The target is Lin1299 protein; the chain used here may be only one domain of it. The binder is a 67-residue minibinder.

Target sequence: MTSKQKEFIDQLLLEKEWELTNDLQSYNDGEVTQEVAANIIEYLISCDDTANAAAIRVEMMNRMTDRQKNFITELLSEKIWKTTSEIEIFLSSNNTEVDKYTASVIIEYLLSCKNKYNLAI

Starting binder sequence: SSKAQRRRRRLAAKNMKKLRKLVKKNRSKLSIKKLKEINQAVTREGLDSEEGFQKVVDLLKELVASN

Predicted complex (target, then binder):
């Protein structure tokens, strides 16, 4: 499990309506593999936002910035990722539906992903 | 009004950022059960007021101390 994955899981555990799963119990009991951590992240992203996280989303209703859009585009090319509902919205023909909060969730998720590229180059 | 609501949401975002930092600082002393209690306290008290935020912080301190 990477430090980025751990930080993102801990953030999501504060902001999501989640239930204790076997993977989350393993996470609590010790360090988990990158694969298990990725599965936890996918589960937590699928959970509903808490009321406080929803209020933060409303504050960030402004459309995603060009900087966020470019960064997500770059990360999508460099990372091994699985489709989430947020990524589906980003990849649709109308990115005007992506707000700053959704863009930040995509960025944090992609930063938690493994790189496609071999660093030996 | 929409202005007051916007101010409350801005305060909630600021306080959530502070809470993330406090949790990160104390992460080794917080089990997943304790994180759930903090999450539930955030929902109950709300972070859109300093009083609510302080109650969440007080709970966090108690959970850290009761390790």
């Amino acid at each position: 499990m990477t430090s980025k994955q751990k930080e993102f899981i801990d953030q999501l555990l504060l902001e999501k309506e989640w239930e204790l799963t076997n993977d989350l119990q393993s996470y609590n009991d010790g360090e988990v593999t990158q694969e298990v951590a990725a599965n936890i992240i996918e589960y937590l992203i699928s959970c509903d936002d808490t009321a406080n996280a929803a209020a933060i989303r409303v504050e960030m209703m402004n459309r995603m910035t060009d900087r966020q859009k470019n960064f997500i585009t770059e990360l999508l090319s460099e990372k091994i990722w699985k489709t989430t509902s947020e990524i589906e919205i980003f990849l649709s023909s109308n990115n005007t539906e992506v707000d700053k909060y959704t863009a930040s969730v995509i960025i944090e998720y992609l930063l938690s992903c493994k790189n496609k590229y071999n660093l030996a180059i | 009004s929409s202005k007051a609501q916007r101010r409350r949401r801005r305060l909630a975002a600021k306080n959530m950022k502070k809470l993330r930092k406090l949790v990160k600082k104390n992460r080794s002393k917080l089990s997943i059960k304790k994180l759930k209690e903090i999450n539930q306290a955030v929902t109950r008290e709300g972070l859109d007021s300093e009083e609510g935020f302080q109650k969440v912080v007080d709970l966090l301190k108690e959970l850290v101390a009761s390790n």

No experiment stands behind what follows: the structures and the effects on binding are all computed.

The site is formed mostly by target helices, with some loop residues at its edges. It has two characters. One is acidic: the target's Glu7, Asp10, Glu15 and Glu59 line the helices, with Glu97 and Asp99 in a nearby loop. The other is greasy: the target's Leu13, Leu14, Leu24 and Ile56 sit in helices, with Trp18 and Leu20 in a loop.

The starting binder meets this site with two helices. Its helix 1 is rich in arginine and lysine, and Arg10, Arg20, Lys24 and Arg27 form salt bridges with the target's Glu59, Glu15, Glu7 and Asp10. Its helix 2 brings Ile32 into a pocket of target residues around Leu13, Trp18 and Leu24, while Lys36 and Asn39 hydrogen-bond to the target's backbone. Each step below is compared with the parent sequence, meaning the best design so far.

## Step 1: R10K, R20I and N39S

Here's the takeaway for R10K, R20I and N39S together: predicted binding deteriorates. The parent sequence stays as it is. In it, the binder's Arg10 and Arg20 pair with the target's Glu59 and Glu15, and the Asn39 side chain hydrogen-bonds to the target's backbone at Leu13 and Lys16. The variant's model is too uncertain to show what replaces these contacts. Lys10 keeps its positive charge and Ile20 does not, but the three changes arrive together, so none can be singled out.

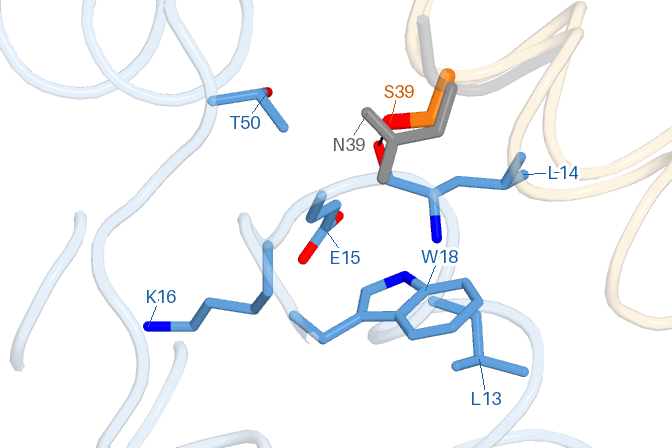
Close-up of N39S, with the old side chain in gray, the new one in orange and target residues including Leu13, Leu14, Lys16 and Trp18 in blue. These views use one predicted model apiece and draw its polar contacts as dashes; the text counts only contacts that most of the models share.

## Step 2: M16A

Introducing M16A into the binder greatly decreases its predicted affinity for the target. The parent sequence is kept. Met16 sits on helix 1 and lies against the target's Glu15 and Ile56. The variant has no reliably modelled interface, so its contacts can't be read. The likely reason is size: alanine is too short to fill the space that methionine occupies beside Ile56.

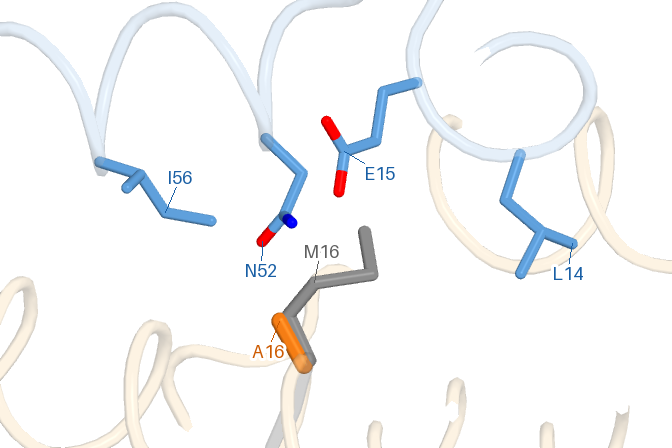
Close-up of M16A, the variant laid onto the earlier design's pose, with the target's Leu14, Glu15, Asn52 and Ile56.

## Step 3: R9K, S31V and K36F

In this binder, R9K, S31V and K36F together are predicted to reduce binding by a wide margin. None is carried forward. In the parent, Arg9 on helix 1 rests against the target's Ala55, Val58 and Glu59. Ser31, in the loop between the helices, only grazes the target's Asn28. The Lys36 side chain on helix 2 hydrogen-bonds to the backbone of the target's Trp18 and lies along that residue. The variant's placement can't be trusted, and the contacts don't show which change does the harm. Lysine keeps the charge at position 9, so a lost charge there is not the explanation.

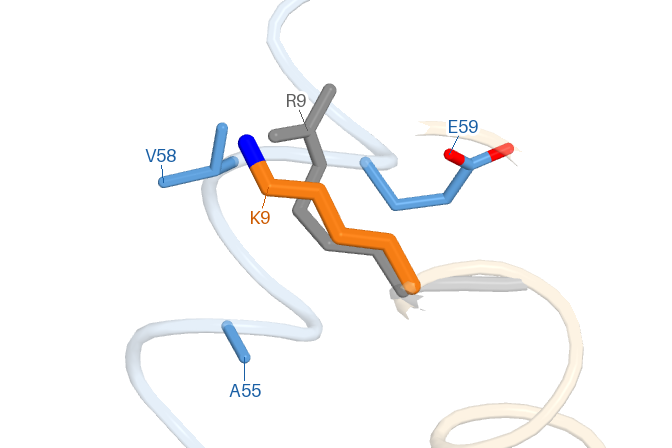
Close-up of R9K, the variant laid onto the earlier design's pose, with the target's Ala55, Val58 and Glu59.

## Step 4: R27Q

When R27Q is introduced, the complex with the target is predicted to be much weaker. The parent sequence stands. Arg27, toward the end of helix 1, packs against the target's Asp10 and forms a salt bridge with it. Glutamine is polar but uncharged, so it can't replace that salt bridge, which probably accounts for much of the loss. The variant's own contacts are not predicted with any certainty.

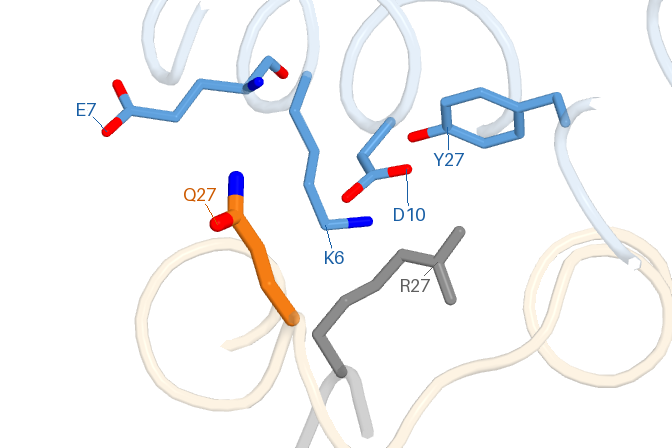
Close-up of R27Q, with the target's Lys6, Glu7, Asp10 and Tyr27.

## Step 5: L35H

For the L35H variant, the predicted binding affinity holds steady. With no gain, the change is not kept. Leu35 on helix 2 makes only light contact with the target's Asp10, Leu13 and Leu14, whereas His35 packs more firmly on Asp10 and Leu13. Elsewhere, the binder's Leu19 gains contact with the target's Leu14, while Ile38 and Asn39 lose theirs and Arg10 loses its salt bridge with Glu59. Histidine is probably large enough to keep this spot filled, and the gains and losses may roughly cancel.

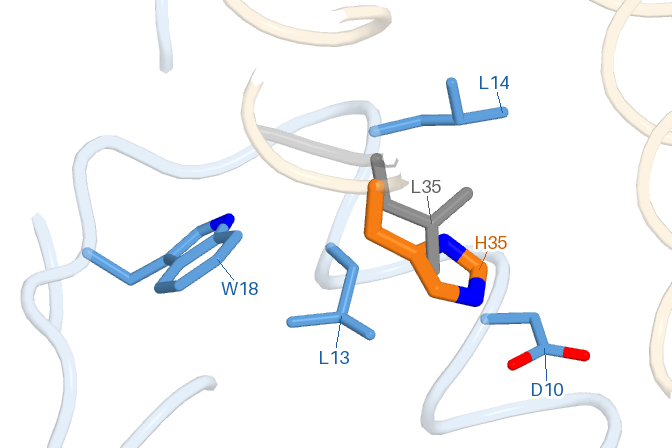
Close-up of L35H, with the target's Asp10, Leu13, Leu14 and Trp18.

## Step 6: R27H

Here's the takeaway for R27H: predicted binding deteriorates severely. The parent sequence keeps Arg27 and its salt bridge with the target's Asp10. Histidine is shorter than arginine and mostly uncharged at neutral pH, so it is probably a poor partner for that aspartate. As with glutamine at this position, the model offers no dependable view of the new contacts.

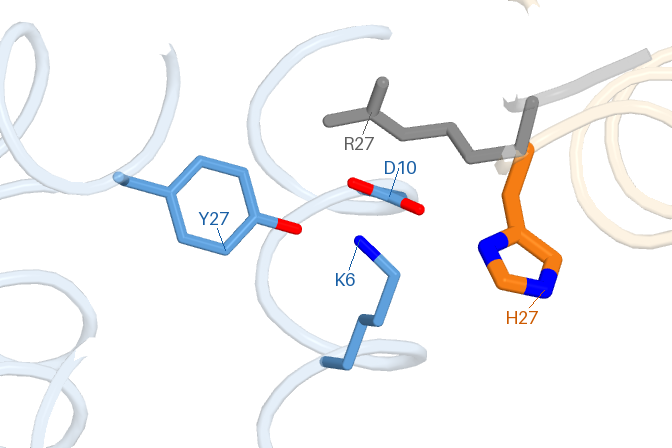
Close-up of R27H, with the target's Lys6, Asp10 and Tyr27.

## Step 7: R9A, V23F and L35F

Introducing R9A, V23F and L35F into the binder greatly decreases its predicted affinity for the target. The parent sequence is unchanged. There, Arg9 covers the target's Ala55, Val58 and Glu59, Val23 on helix 1 packs on Leu14, and Leu35 on helix 2 lightly touches Asp10, Leu13 and Leu14. No trustworthy interface emerges for the variant. Two phenylalanines near the target's Leu14 may be too bulky for the space, but the shortened residue 9 could matter as much, and this step can't separate them.

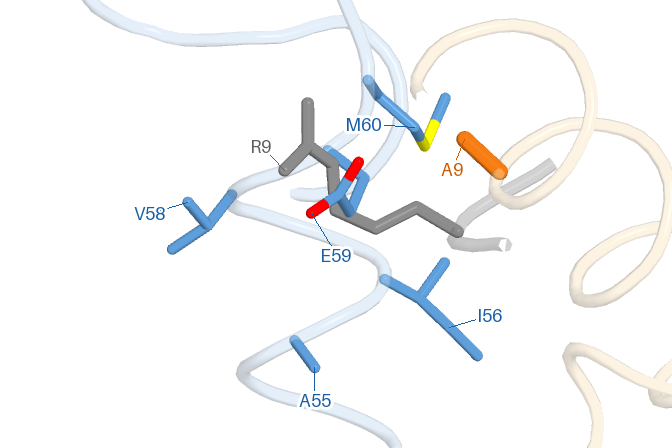
Close-up of R9A, with target residues including Ala55, Ile56, Val58 and Glu59.

## Step 8: R9D, R20Y and I32P

In this binder, R9D, R20Y and I32P together are predicted to reduce binding by a wide margin. All three are dropped. The parent's Arg9 lies against the target's Glu59, and Arg20 pairs with Glu15. Ile32, at the start of helix 2, packs on Leu13, Trp18, Leu20, Leu24 and Asn28, and its backbone hydrogen-bonds to Asn28. The variant's interface is unresolved. Asp9 would bring a negative charge close to the target's Glu59, a likely source of repulsion, though the other two changes may contribute just as much.

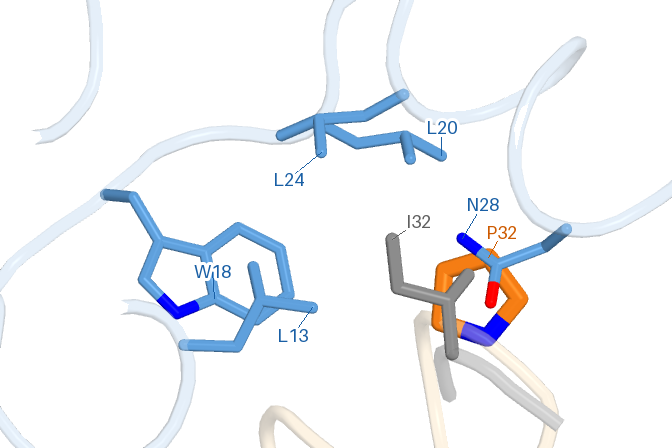
Close-up of I32P, with the target's Leu13, Trp18, Leu20, Leu24 and Asn28.

## Step 9: R20I, K33F and N39S

When R20I, K33F and N39S are introduced, the complex with the target is predicted to be tighter. All three are carried forward into a new parent sequence. Ile20 gives up the salt bridge with the target's Glu15 but still packs on Gln11. Lys33 on helix 2 has no steady contact, while Phe33 packs on the target's Leu20. The Ser39 side chain hydrogen-bonds to the backbone of Leu14.

Around them, the binder's Arg10 trades its salt bridge with Glu59 for contact with Glu97, Met16 leaves Glu15, and Ile32 exchanges Leu20 for Tyr27. Arg27 also comes near Lys6, which has the same charge. The new greasy contact from Phe33 may help. R20I and N39S also appear in step 1, which fares worse, but there they come with R10K and without K33F, so the credit stays shared.

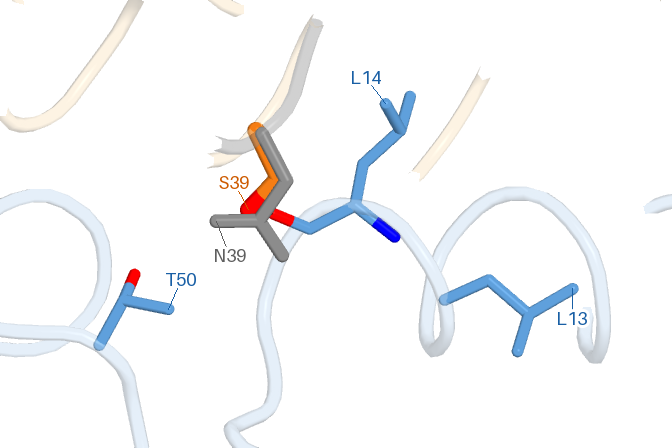
Close-up of N39S, the old binder laid onto the new pose, with the target's Leu13, Leu14 and Thr50.

## Step 10: M16L

For the M16L variant, the predicted binding affinity declines. Met16 stays in the parent sequence. Both methionine and leucine pack on the target's Ile56, so the contacts don't explain the loss. Leucine is greasy too but differently shaped, and it may fit this spot less well.

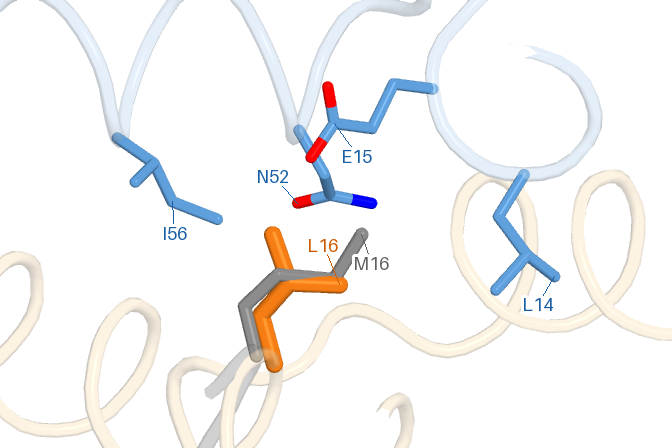
Close-up of M16L, with the target's Leu14, Glu15, Asn52 and Ile56.

## Step 11: R7K

Here's the takeaway for R7K: predicted binding holds about steady. The change is not adopted. Position 7, near the start of helix 1, has no lasting contact with the target as either arginine or lysine. Both carry a positive charge, so little is expected to change.

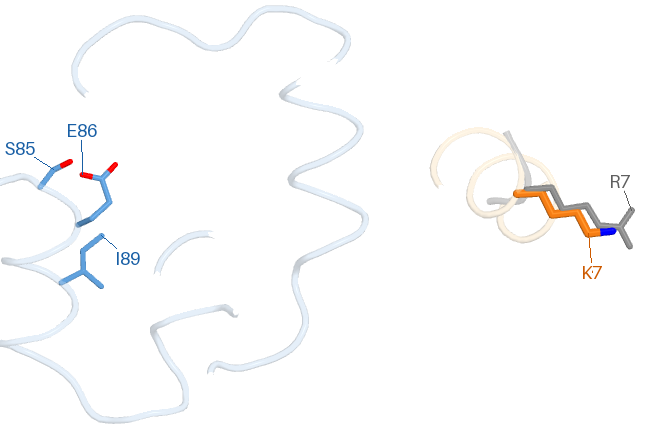
Close-up of R7K, with the target's Ser85, Glu86 and Ile89.

## Step 12: K3P

Introducing K3P into the binder increases its predicted affinity for the target. The change is carried forward. Residue 3 lies at the very start of helix 1 and has no steady target contact before or after. The only listed difference is a loss, as the binder's Arg6 no longer packs on the target's Asp99. The contacts therefore don't explain the gain. Proline is often well tolerated in the first turn of a helix, so an effect on the binder itself is possible.

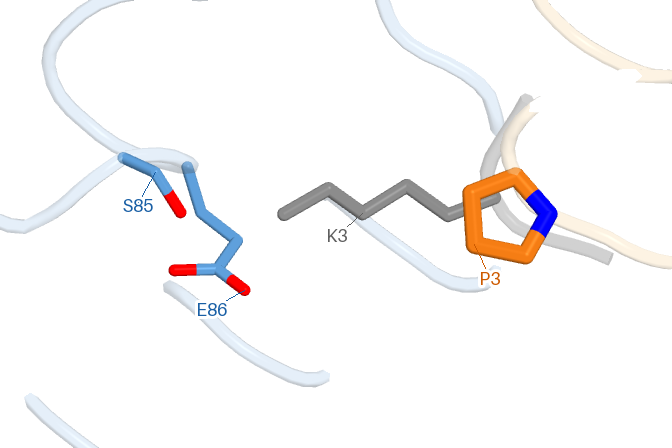
Close-up of K3P, with the target's Ser85 and Glu86.

## Step 13: K24R

In this binder, K24R is predicted to boost binding, and it joins the parent sequence. Lys24, on helix 1, forms a salt bridge with the target's Glu7. Arg24 instead packs on Glu7 and hydrogen-bonds to Gln11. Arginine keeps the positive charge and has more ways to hydrogen-bond, which probably lets it engage both neighbors.

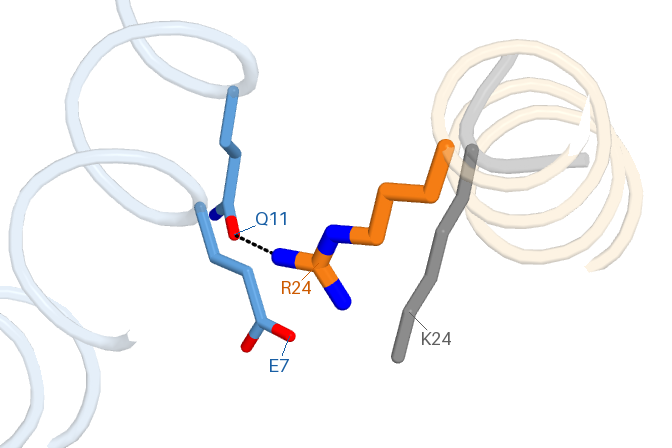
Close-up of K24R, with the target's Glu7 and Gln11.

## Step 14: R10H

When R10H is introduced, the complex with the target is predicted to be no different, or nearly so. Arg10 stays in the parent sequence, where it packs on the target's Glu59 and forms a salt bridge with it. His10 loses that pairing but hydrogen-bonds to the target's Arg63 and packs on Thr96. Nearby, the binder's Arg6 gains a hydrogen bond to the backbone of Glu97, and Arg7 packs on the same residue. These new contacts may offset the lost salt bridge.

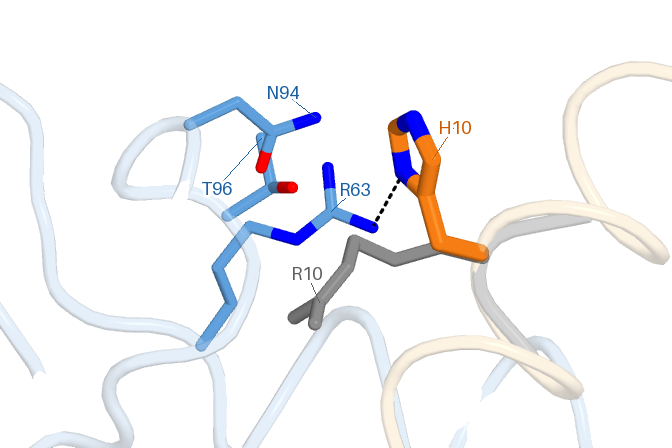
Close-up of R10H, the old binder laid onto the new pose, with the target's Arg63, Asn94 and Thr96.

## Step 15: R9V, L35I and V42I

For the variant with R9V, L35I and V42I, the predicted binding affinity improves. All three enter the parent sequence. Arg9 packs on the target's Glu59, while Val9 reaches both Glu59 and Ile56. Ile35 keeps the contacts of Leu35 with Leu13 and Leu14, and Ile42, on helix 2, still packs on Asn52 as Val42 does. The binder's Arg10 loses its contact with Glu59. The greasy match between Val9 and Ile56 may help, but the three changes are not separated.

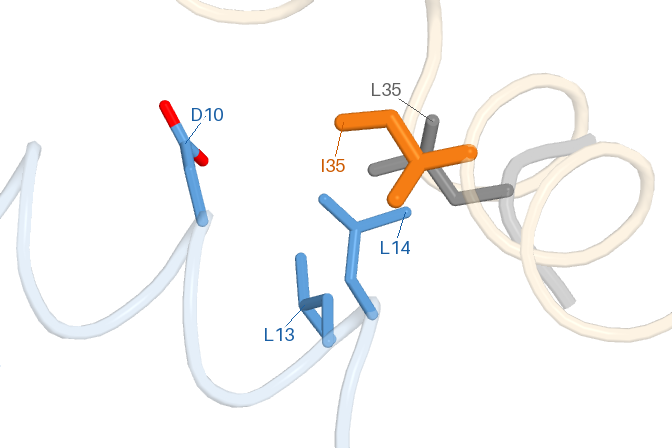
Close-up of L35I, with the target's Asp10, Leu13 and Leu14.

## Step 16: V9A, I20V and S39G

Here's the takeaway for V9A, I20V and S39G together: predicted binding deteriorates severely. The parent sequence is retained. Ala9 keeps contact with the target's Glu59 but loses Ile56, and Val20 still packs on Gln11. Gly39 has no side chain to hydrogen-bond to the backbone of Leu14, and it only grazes that residue. The binder's Met16 also loses Leu14, while Ser1 gains a hydrogen bond to Glu59. All three changes shrink a side chain, so lost packing is a fair guess, with no single culprit shown.

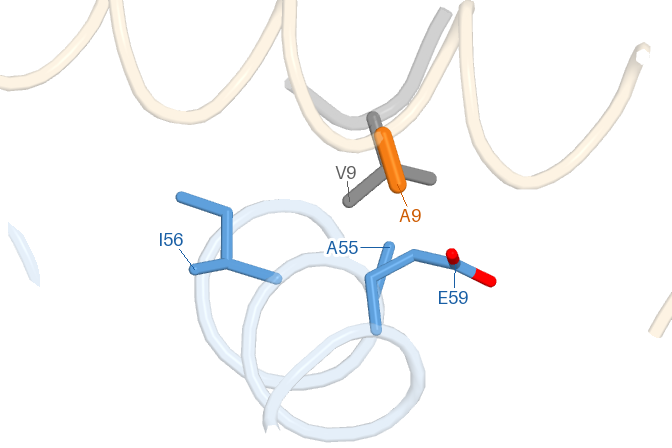
Close-up of V9A, made alongside I20V and S39G, with the target's Ala55, Ile56 and Glu59.

## Step 17: V9A, K36L and L47V

Introducing V9A, K36L and L47V into the binder leaves its predicted affinity for the target about unchanged. None is kept. Ala9 again loses the target's Ile56, but the binder's Ala12 now packs there. Leu36 still covers Trp18 without the hydrogen bond to its backbone, and Val47, in the loop after helix 2, barely reaches Asn52. Arg6 loses Glu59, and Arg27 is no longer close to Lys6. Greasy packing on Trp18 may make up for the lost hydrogen bond. V9A is also part of step 16, so its effect seems to depend on its companions.

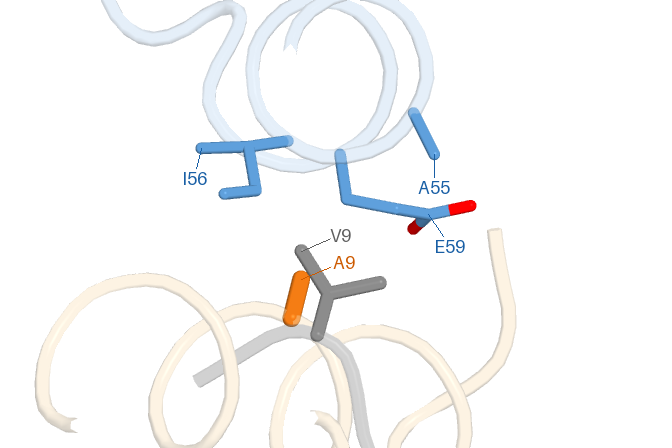
Close-up of V9A, made alongside K36L and L47V, with the target's Ala55, Ile56 and Glu59.

## Step 18: A12S

In this binder, A12S is not predicted to alter binding appreciably, and the parent sequence keeps Ala12. On helix 1, alanine and serine alike make only slight contact with the target's Asn52 and Ile56. The binder's Leu47 loses its contact with Asn52. Serine is nearly as small as alanine, which probably explains the small effect.

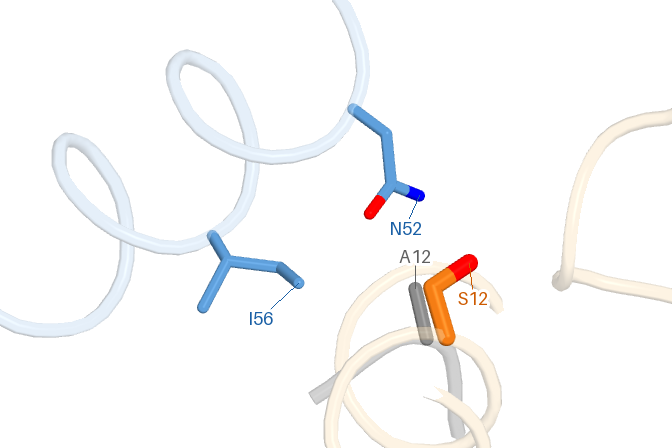
Close-up of A12S, with the target's Asn52 and Ile56.

## Step 19: I35A

When I35A is introduced, the complex with the target is predicted to be weaker. Ile35 stays. It packs on the target's Leu13 and Leu14, whereas Ala35 only brushes Leu14. The binder's Ser1 gains a hydrogen bond to Glu59 and Ala12 packs on Ile56, but Leu47 loses Asn52. Alanine is probably too small to cover the two leucines.

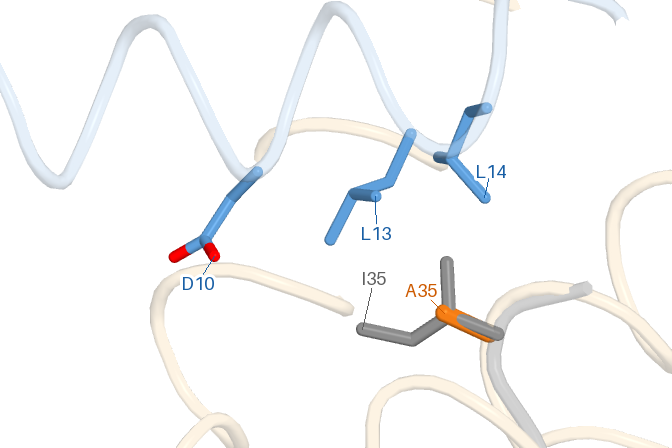
Close-up of I35A, with the target's Asp10, Leu13 and Leu14.

The best design overall is the parent sequence left by step 15. It combines K3P, R9V, R20I, K24R, K33F, L35I, N39S and V42I, and its predicted binding is far better than the starting design's.

Final binder sequence: SSPAQRRRVRLAAKNMKKLIKLVRKNRSKLSIFKIKEISQAITREGLDSEEGFQKVVDLLKELVASN

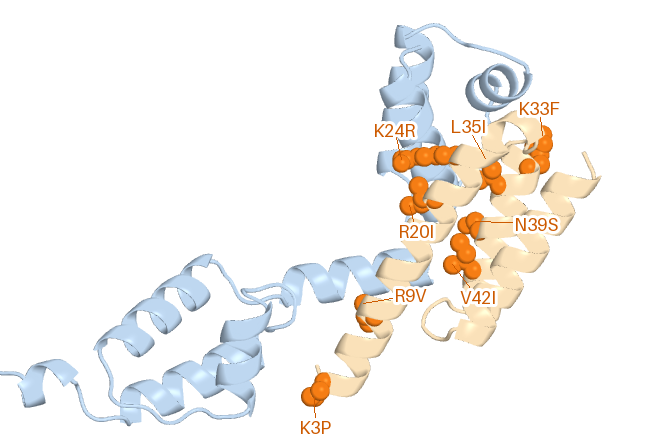
The whole final complex, with the target in pale blue, the binder in pale orange and the side chains that differ from the start shown as orange spheres.

## What this target wants from a binder

The predictions favor a binder that answers both characters of the site. On helix 1, the clearest need is arginine at position 27, opposite the target's Asp10: glutamine and histidine, each tested alone, are both predicted to cost a great deal. Position 24 also favors a positive charge near Glu7, with arginine preferred over lysine. Position 10 is more forgiving, since histidine performs about as well as arginine.

The greasy contacts matter as much. Position 16 favors methionine, with leucine predicted to be worse and alanine much worse. Position 35 needs some bulk over Leu13 and Leu14: alanine weakens the predicted complex, histidine matches leucine, and isoleucine belongs to a successful group. Phenylalanine there appears only in a losing group, so its own effect is unknown.

Other lessons are less certain because the changes came together. Phe33 on Leu20 and Val9 near Ile56 both belong to improved designs. Aspartate at position 9 looks risky beside Glu59, while alanine there gives mixed results. Serine at position 39 keeps a hydrogen bond to the target's backbone that glycine can't make. Ile32 fills a well-packed pocket, and its one replacement, proline, sits in a losing group.

The predictions advise against removing the charge facing Asp10 or trimming the side chains that cover the target's leucines and Ile56. Positions with little target contact, such as 7 and 12, tolerate similar residues, though the gain from K3P shows that contacts alone don't account for every predicted effect.